The surface this nanobody covers is built from helices, the loops adjoining them and a few strand residues, and it mixes aromatic and aliphatic side chains with charged ones. It belongs to an ABM domain-containing protein from the Terrabacteria group.

Target: MRRMIARVWRGWASAEKADDYQRHYESDVAEHLRQVPGFRGARLLRRQDGDEVTFTSVTFFASMDDVRGFAGDDPEQAVLEDGARRALTRWEDRVAHHEVAVDLLL

Starting nanobody: EVQLVESGGGLVQAGGSLRLSCAASGFTFSDYQMGWYRQAPGKQRVVVASINNNGRTLYPDSVKGRFTISRDNAKNTVYLQMNSLKPEDTAVYYCAKRGRNPGGASHWGQGTQVTVSS

Predicted complex (target, then binder):
């Protein structure tokens, strides 16, 4: 049985721009992700860290093949769309992919 | 300045074919994923084809087998071959430059109208 893949990536926004980033995610990103083959769900996490907000995106896919369909042949390299570049002040250059070892849903 | 210019839209009868082109400039074309989106009146813009920088393609089920995206990195151009067209394919078609972090499109062209008559 194949385990799902979690694609994990972080970016940071100023307090002023944090809501702009979240709106970008809610609209452009969510609209696209729902149409991606193998997409299995997503969480966008946010935390206030002083004067900036940390965002962690966790995107679930059925397989690494589906991740490569979404992200290409070098899926660990971050390639930001302009909506993210406009709202984030800094970000991780690399993207982590994990097998979901335990999947508990309530 | 990123520019994406679509062409090739028009009126076609059901069952017919069209080929759309998108000329890209203002960025290193071969480094980016590209996509075709469409928007029918009163509906959200949705992806109908994507192609990564190494040529791997994705399609939603509604167009799979009928639409083919391709790219020519030497000409900075992305194409959409649309076959077996149906009236429900009627929409404005947009070329898009895509990121993957977190996964939105970053730029769109002006769009080209495709109208499929019965």
């Amino acid at each position: 049985m194949r385990r799902m893949i979690a694609r994990v990536w972080r970016g940071w926004a100023s307090a002023e721009k944090a809501d702009d980033y979240q709106r970008h995610y809610e609209s452009d990103v969510a609209e696209h992700l729902r149409q991606v083959p193998g997409f299995r769900g997503a969480r966008l996490l946010r935390r206030q860290d002083g004067d900036e907000v940390t965002f962690t995106s966790v995107t679930f896919f059925a397989s690494m093949d589906d991740v490569r369909g979404f992200a290409g042949d070098d899926p660990e390299q971050a390639v930001l769309e302009d909506g993210a570049r406009r709202a984030l002040t800094r970000w991780e250059d690399r993207v982590a992919h994990h097998e979901v070892a335990v999947d508990l849903l309530l | 300045e990123v520019q994406l210019v679509e062409s090739g839209g028009g009126l076609v009868q059901a069952g017919g074919s069209l080929r759309l082109s998108c000329a890209a400039s203002g960025f290193t074309f071969s480094d980016y994923q590209m996509g075709w989106y469409r928007q029918a009146p009163g509906k959200q813009r949705v992806v109908v084809a994507s192609i990564n920088n190494n040529g791997r393609t994705l399609y939603p089920d509604s167009v799979k087998g009928r639409f083919t995206i391709s790219r020519d990195n030497a000409k900075n151009t992305v194409y959409l071959q649309m076959n077996s067209l149906k009236p429900e394919d009627t929409a404005v078609y947009y070329c898009a430059k895509r990121g993957r972090n977190p996964g939105g499109a970053s730029h769109w062209g002006q769009g080209t109208q495709v109208t499929v008559s019965s």

Residues are numbered sequentially along each chain, not by an antibody scheme. Every structure and every effect on binding here comes from computation rather than experiment. Each mutant is built on, and compared with, the parent sequence, meaning the best design so far.

Q: In R56S+R98F, the binder gives up Arg56 in CDR2, which hydrogen-bonds to the target's Asp65 backbone and touches Gly69, and Arg98 in CDR3, which hydrogen-bonds to target His32. Is this mutant going to bind worse?

A: Yes, it is predicted to be worse. No reliable pose emerges, so contacts cannot tell us which mutation is responsible.

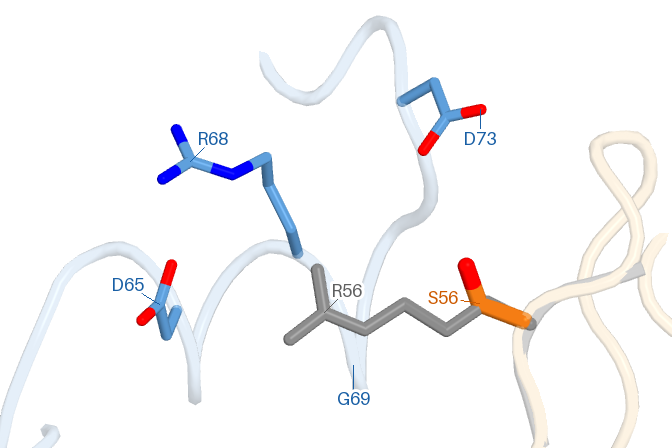
R56S overlaid on the earlier pose near target Asp65 and Gly69, with the old side chain gray, the new one orange and target residues blue. Here and below, any dashes link polar atoms that lie close in one sampled model; only those that persist from model to model count as bonds in the text.

Q: Gly103 in CDR3 hydrogen-bonds through its backbone to target His32 and Glu81. Does G103L improve binding?

A: No, predicted binding is far worse, and the placement is uncertain. Perhaps the loop needs glycine's small size or backbone freedom here.

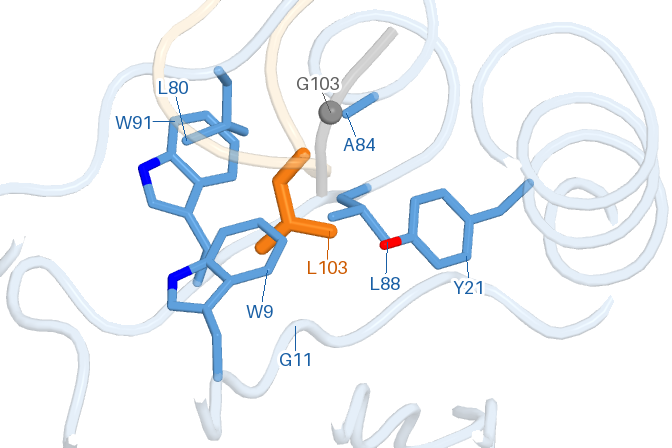
G103L overlaid on the earlier pose, near target Trp9, Tyr21 and Leu80.

Q: Ser106 in CDR3 rests against target Glu81 and Asp82. Can S106G out-bind the parent sequence?

A: Yes, in the model it can, and we carry it forward. The Gly106 backbone hydrogen-bonds to target Arg86, and binder Lys97 gains a salt bridge to target Asp82. A more flexible backbone may let the loop settle against these charged residues.

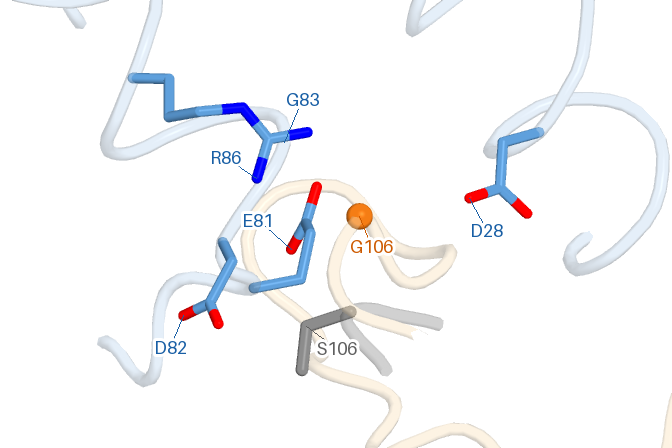
S106G with target Glu81, Asp82 and Arg86.

Q: In CDR3, Arg98 holds target His32, while Gly99 only grazes His32, Val79 and Glu81. Does R98K+G99P make the binder less effective?

A: Yes, much less effective by prediction, with no dependable pose. Lysine keeps the charge but has less reach, and proline restricts the backbone; either could matter.

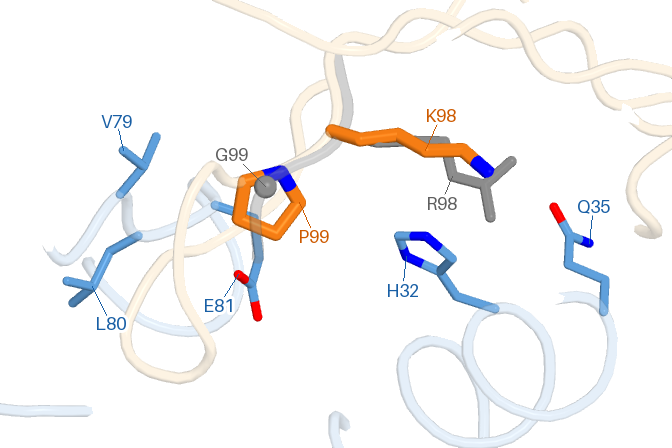
R98K+G99P overlaid on the earlier pose, near target His32, Val79 and Glu81.

Q: R98S+G103Q changes the binder's Arg98, bonded to target His32, and Gly103, whose backbone bonds to target Glu81. Does it disrupt association?

A: Yes, modelled association is badly disrupted. The new contacts are uncertain, though the result fits the earlier suggestion that position 103 needs glycine.

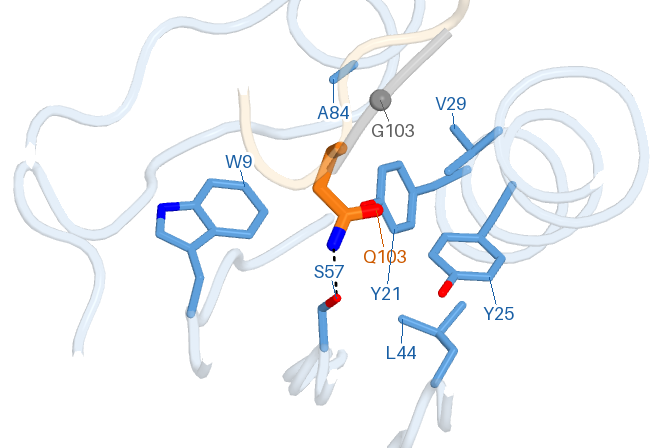
G103Q among target Trp9, Tyr21 and Tyr25.

Q: Leu58 in CDR2 lies against target Gln35 and Pro37. Asn101 in CDR3 hydrogen-bonds to target Arg7, Val79 and Glu81 and touches Trp9. What would you expect from L58T+N101D?

A: Expect much weaker binding. Without a trustworthy structure, we cannot separate the effect of shrinking a hydrophobic side chain from that of adding a charge in close quarters.

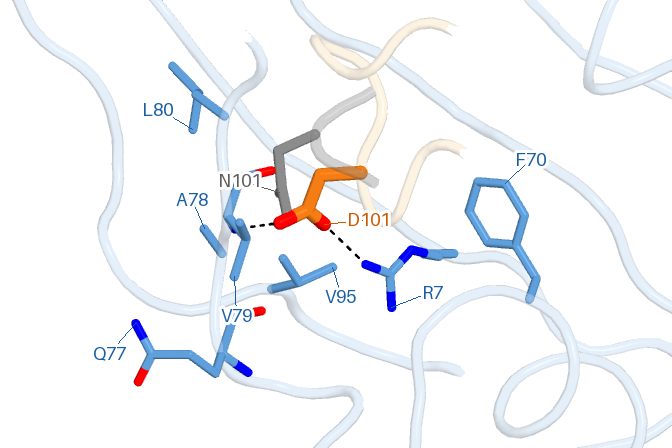
N101D with target Arg7, Phe70 and Val79.

Q: Arg100 in CDR3 lies on target Phe70 and Val79 and hydrogen-bonds to the backbones of Ala71, Asp74 and Gln77. Its neighbour Asn101 bonds to target Arg7. Will R100K+N101R bind worse?

A: Yes, far worse in the prediction, which leaves the pose unresolved. Lysine may not reproduce arginine's spread of hydrogen bonds, and Arg101 could repel target Arg7.

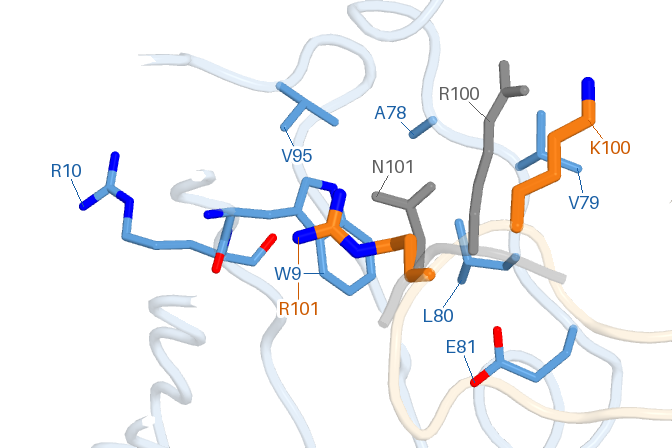
R100K+N101R overlaid on the earlier pose, near target Trp9, Val79 and Leu80.

Q: Tyr32 in CDR1 leans on target Val79, and the backbone of Gly104 in CDR3 hydrogen-bonds to target His32. Does Y32D+G104N improve binding?

A: No, computed binding falls sharply, and no clear arrangement appears. A charge beside the target's valine could be costly, as could losing a flexible glycine.

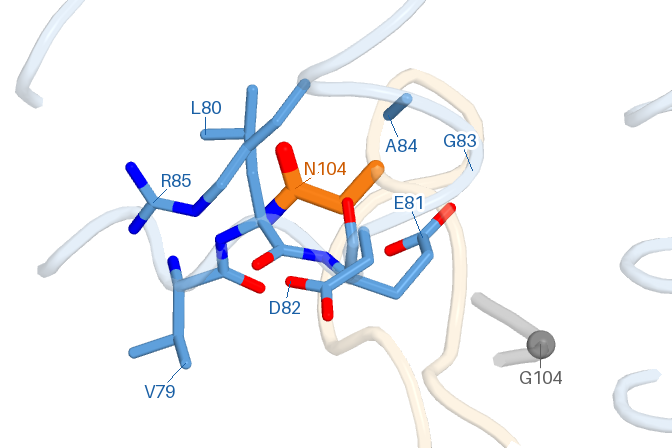
G104N overlaid on the earlier pose, near target Val79, Glu81 and Asp82.

Q: Y32F+R56V takes the hydroxyl off the binder's Tyr32, which touches target Val79, and replaces Arg56, now just brushing target Gly69. Can it beat the parent sequence?

A: No, it is predicted to fall far short. The mutant cannot be placed reliably, and the modest contacts at stake do not explain so large a loss.

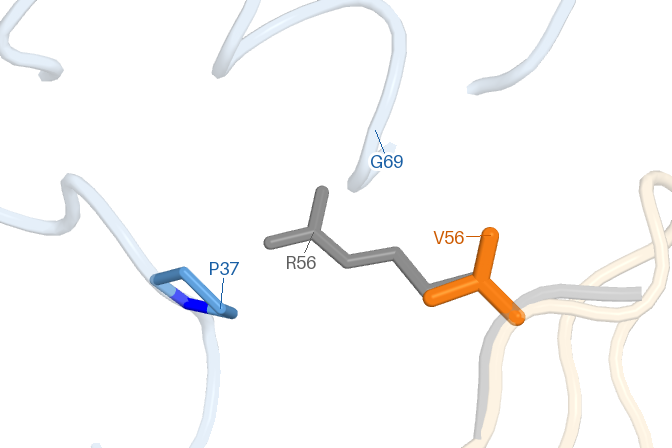
R56V overlaid on the earlier pose, beside target Pro37 and Gly69.

Q: Gln33 in CDR1 and Arg98 in CDR3 both hydrogen-bond to target His32. Does Q33V+R98F render the binder less effective?

A: No, it is modelled as more effective and becomes the parent sequence. Val33 meets target Phe70, while Phe98 lies against target His32, Gln35 and Val36. The pose shifts, bringing binder Val47 and Ser50 to target Gln35, and binder Asn52 to target Pro37. Losses include binder Tyr32's contact with target Val79 and binder Lys97's salt bridge.

This patch seems to suit hydrophobic side chains. Neither mutation earns the credit alone, and recall that R98F fared worse when paired with R56S.

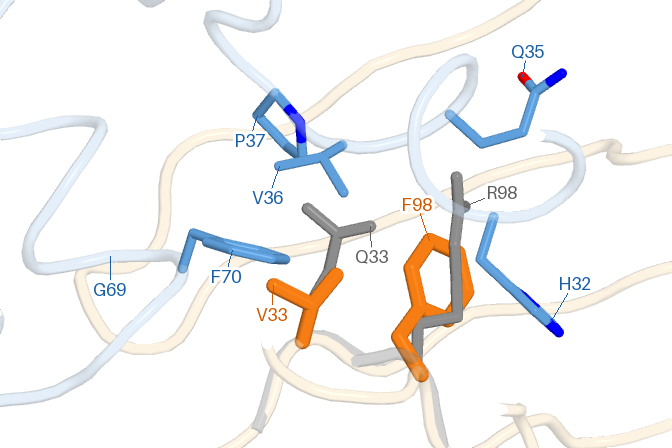
Q33V+R98F with target His32, Gln35, Val36 and Phe70, the old binder overlaid on the new pose.

Q: The binder's Phe98 covers that His32 patch, and its Arg100 now hydrogen-bonds to the target's Ala71 backbone. Does F98L+R100Y disrupt association?

A: Yes, severely, by prediction. With no settled pose, we can only suspect the loss of the ring at 98, the arginine at 100, or both.

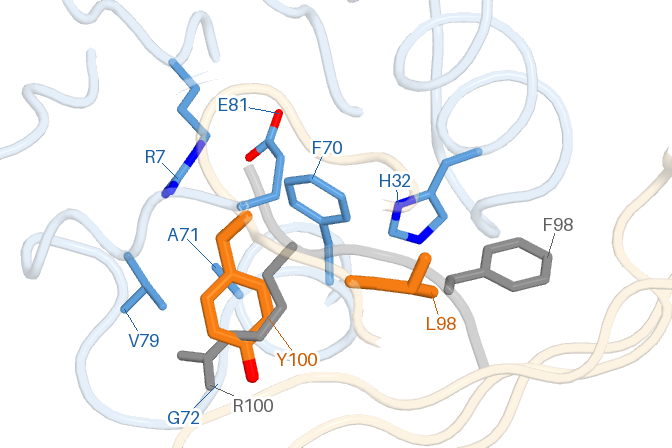
F98L+R100Y with target His32, Phe70 and Ala71.

Q: Binder Val33 touches target Phe70, and the Gly103 backbone now hydrogen-bonds to target His24. What would you expect from V33L+G103I?

A: Expect far weaker binding. Leu33 reaches target Val36, and Ile103 contacts target Val29, Leu33 and Phe70. However, binder Phe98 loses target Val36, Asn101 loses target Phe70, and Ala105 loses its backbone bond to target Glu81. The added bulk probably displaces the loop, costing more than the new packing returns.

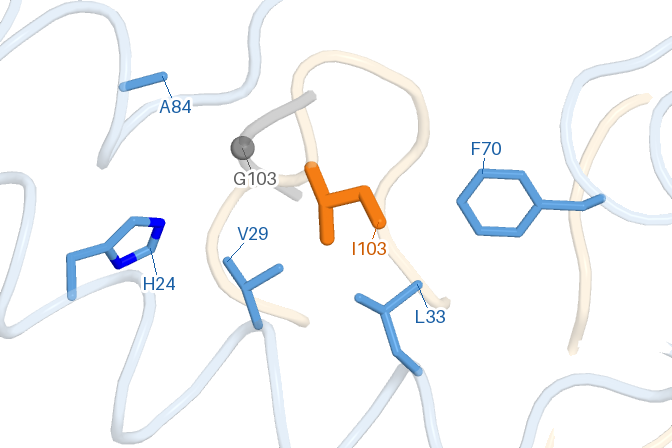
G103I among target Val29, Leu33 and Phe70.

Q: Binder Arg56 now rests on target Pro37 and forms a salt bridge with Asp66, while binder Arg100 bonds to target Ala71. Is R56N+R100Y going to bind worse?

A: Yes, the model makes it much worse and offers no firm pose. Asparagine cannot keep the salt bridge, but either lost arginine may contribute.

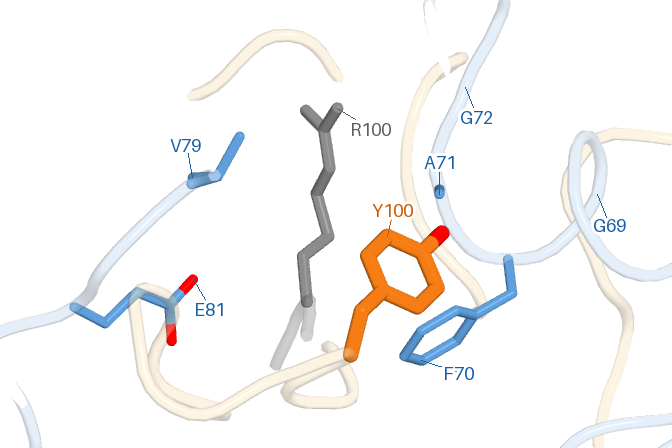
R100Y overlaid on the earlier pose, near target Phe70, Ala71 and Val79.

Q: R100V changes only the CDR3 arginine that bonds to the target's Ala71 backbone. Does it improve binding?

A: No, predicted binding is far worse. The geometry is uncertain, but here the loss belongs to position 100 alone. A likely reason is that valine's short side chain cannot donate a hydrogen bond.

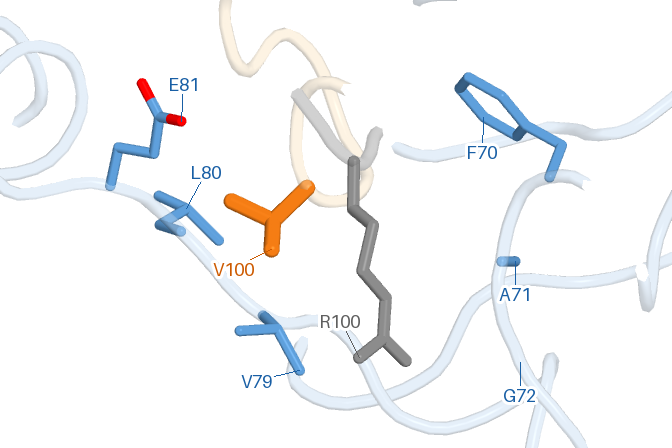
R100V with target Phe70, Ala71 and Val79.

Q: R56L+R100D replaces the binder arginines that engage target Asp66 and the Ala71 backbone. Can it out-bind the parent sequence?

A: No, it falls far short in the calculation, without a credible pose. Leucine cannot form a salt bridge, and aspartate is probably a poor partner for backbone carbonyls.

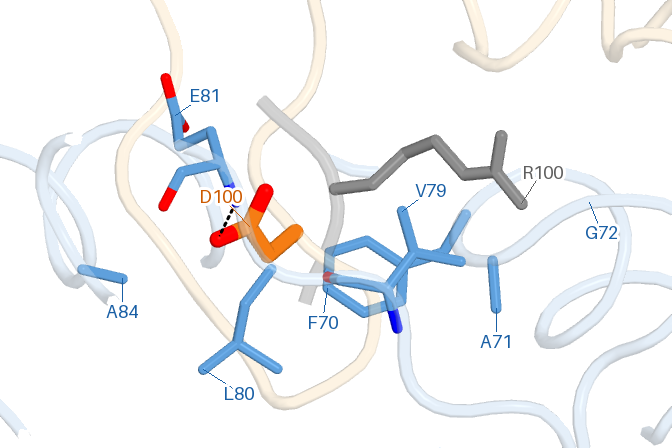
R100D with target Phe70, Ala71 and Glu81.

Q: In CDR3, Asn101 hydrogen-bonds to target Arg7 and touches Phe70, while the Ala105 backbone bonds to target Glu81. Does N101D+A105S make the binder less effective?

A: No, it is predicted to be more effective, and we keep both mutations. Asp101 forms a salt bridge with target Arg7 and a hydrogen bond to Thr59, while Ser105 retains the backbone bond. Binder Val33 gains contact with target Val36, though binder Pro102 leaves target Val79.

Charge pairing is a plausible reason, but neither mutation is tested alone. N101D did badly alongside L58T before the pose shifted, so its value may depend on the pose or the accompanying mutation.

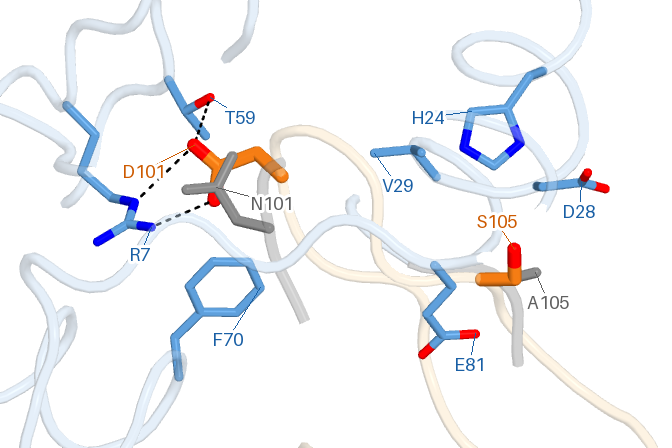
N101D+A105S with target Arg7, Thr59 and Glu81.

The best design overall carries Q33V+R98F+N101D+A105S+S106G. It is predicted to bind far better than the start, with a confidently modelled interface.

Final nanobody: EVQLVESGGGLVQAGGSLRLSCAASGFTFSDYVMGWYRQAPGKQRVVVASINNNGRTLYPDSVKGRFTISRDNAKNTVYLQMNSLKPEDTAVYYCAKFGRDPGGSGHWGQGTQVTVSS

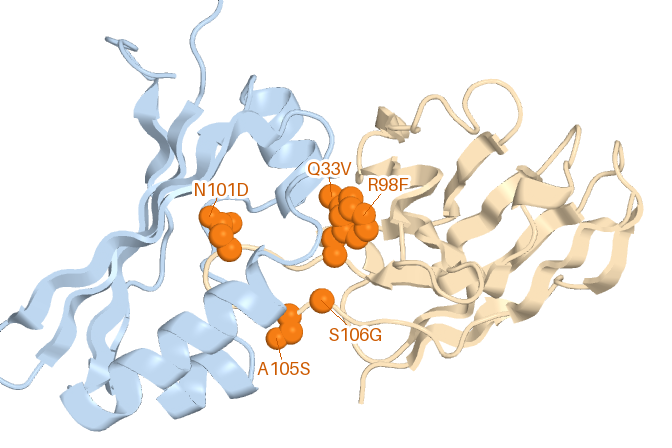
The final complex, with the target pale blue, the binder pale orange and side chains that differ from the start as orange spheres.

So what does this target want from a binder? The predictions favor valine at binder position 33 together with phenylalanine at 98, covering the target's His32, Val36 and Phe70. They favor arginine at 100 to reach the target's backbone at Ala71 and, in this pose, aspartate at 101 facing target Arg7. Binder positions 103 to 106 hydrogen-bond through their backbones and appear to suit small residues, with the clearest evidence for glycine at 103 and 106.

The predictions argue against bulk at binder position 103 and against replacing Arg100. Binder Arg56 and Tyr32, which end up paired with target Asp66 and Glu81 respectively, also look worth keeping, although neither is ever changed alone.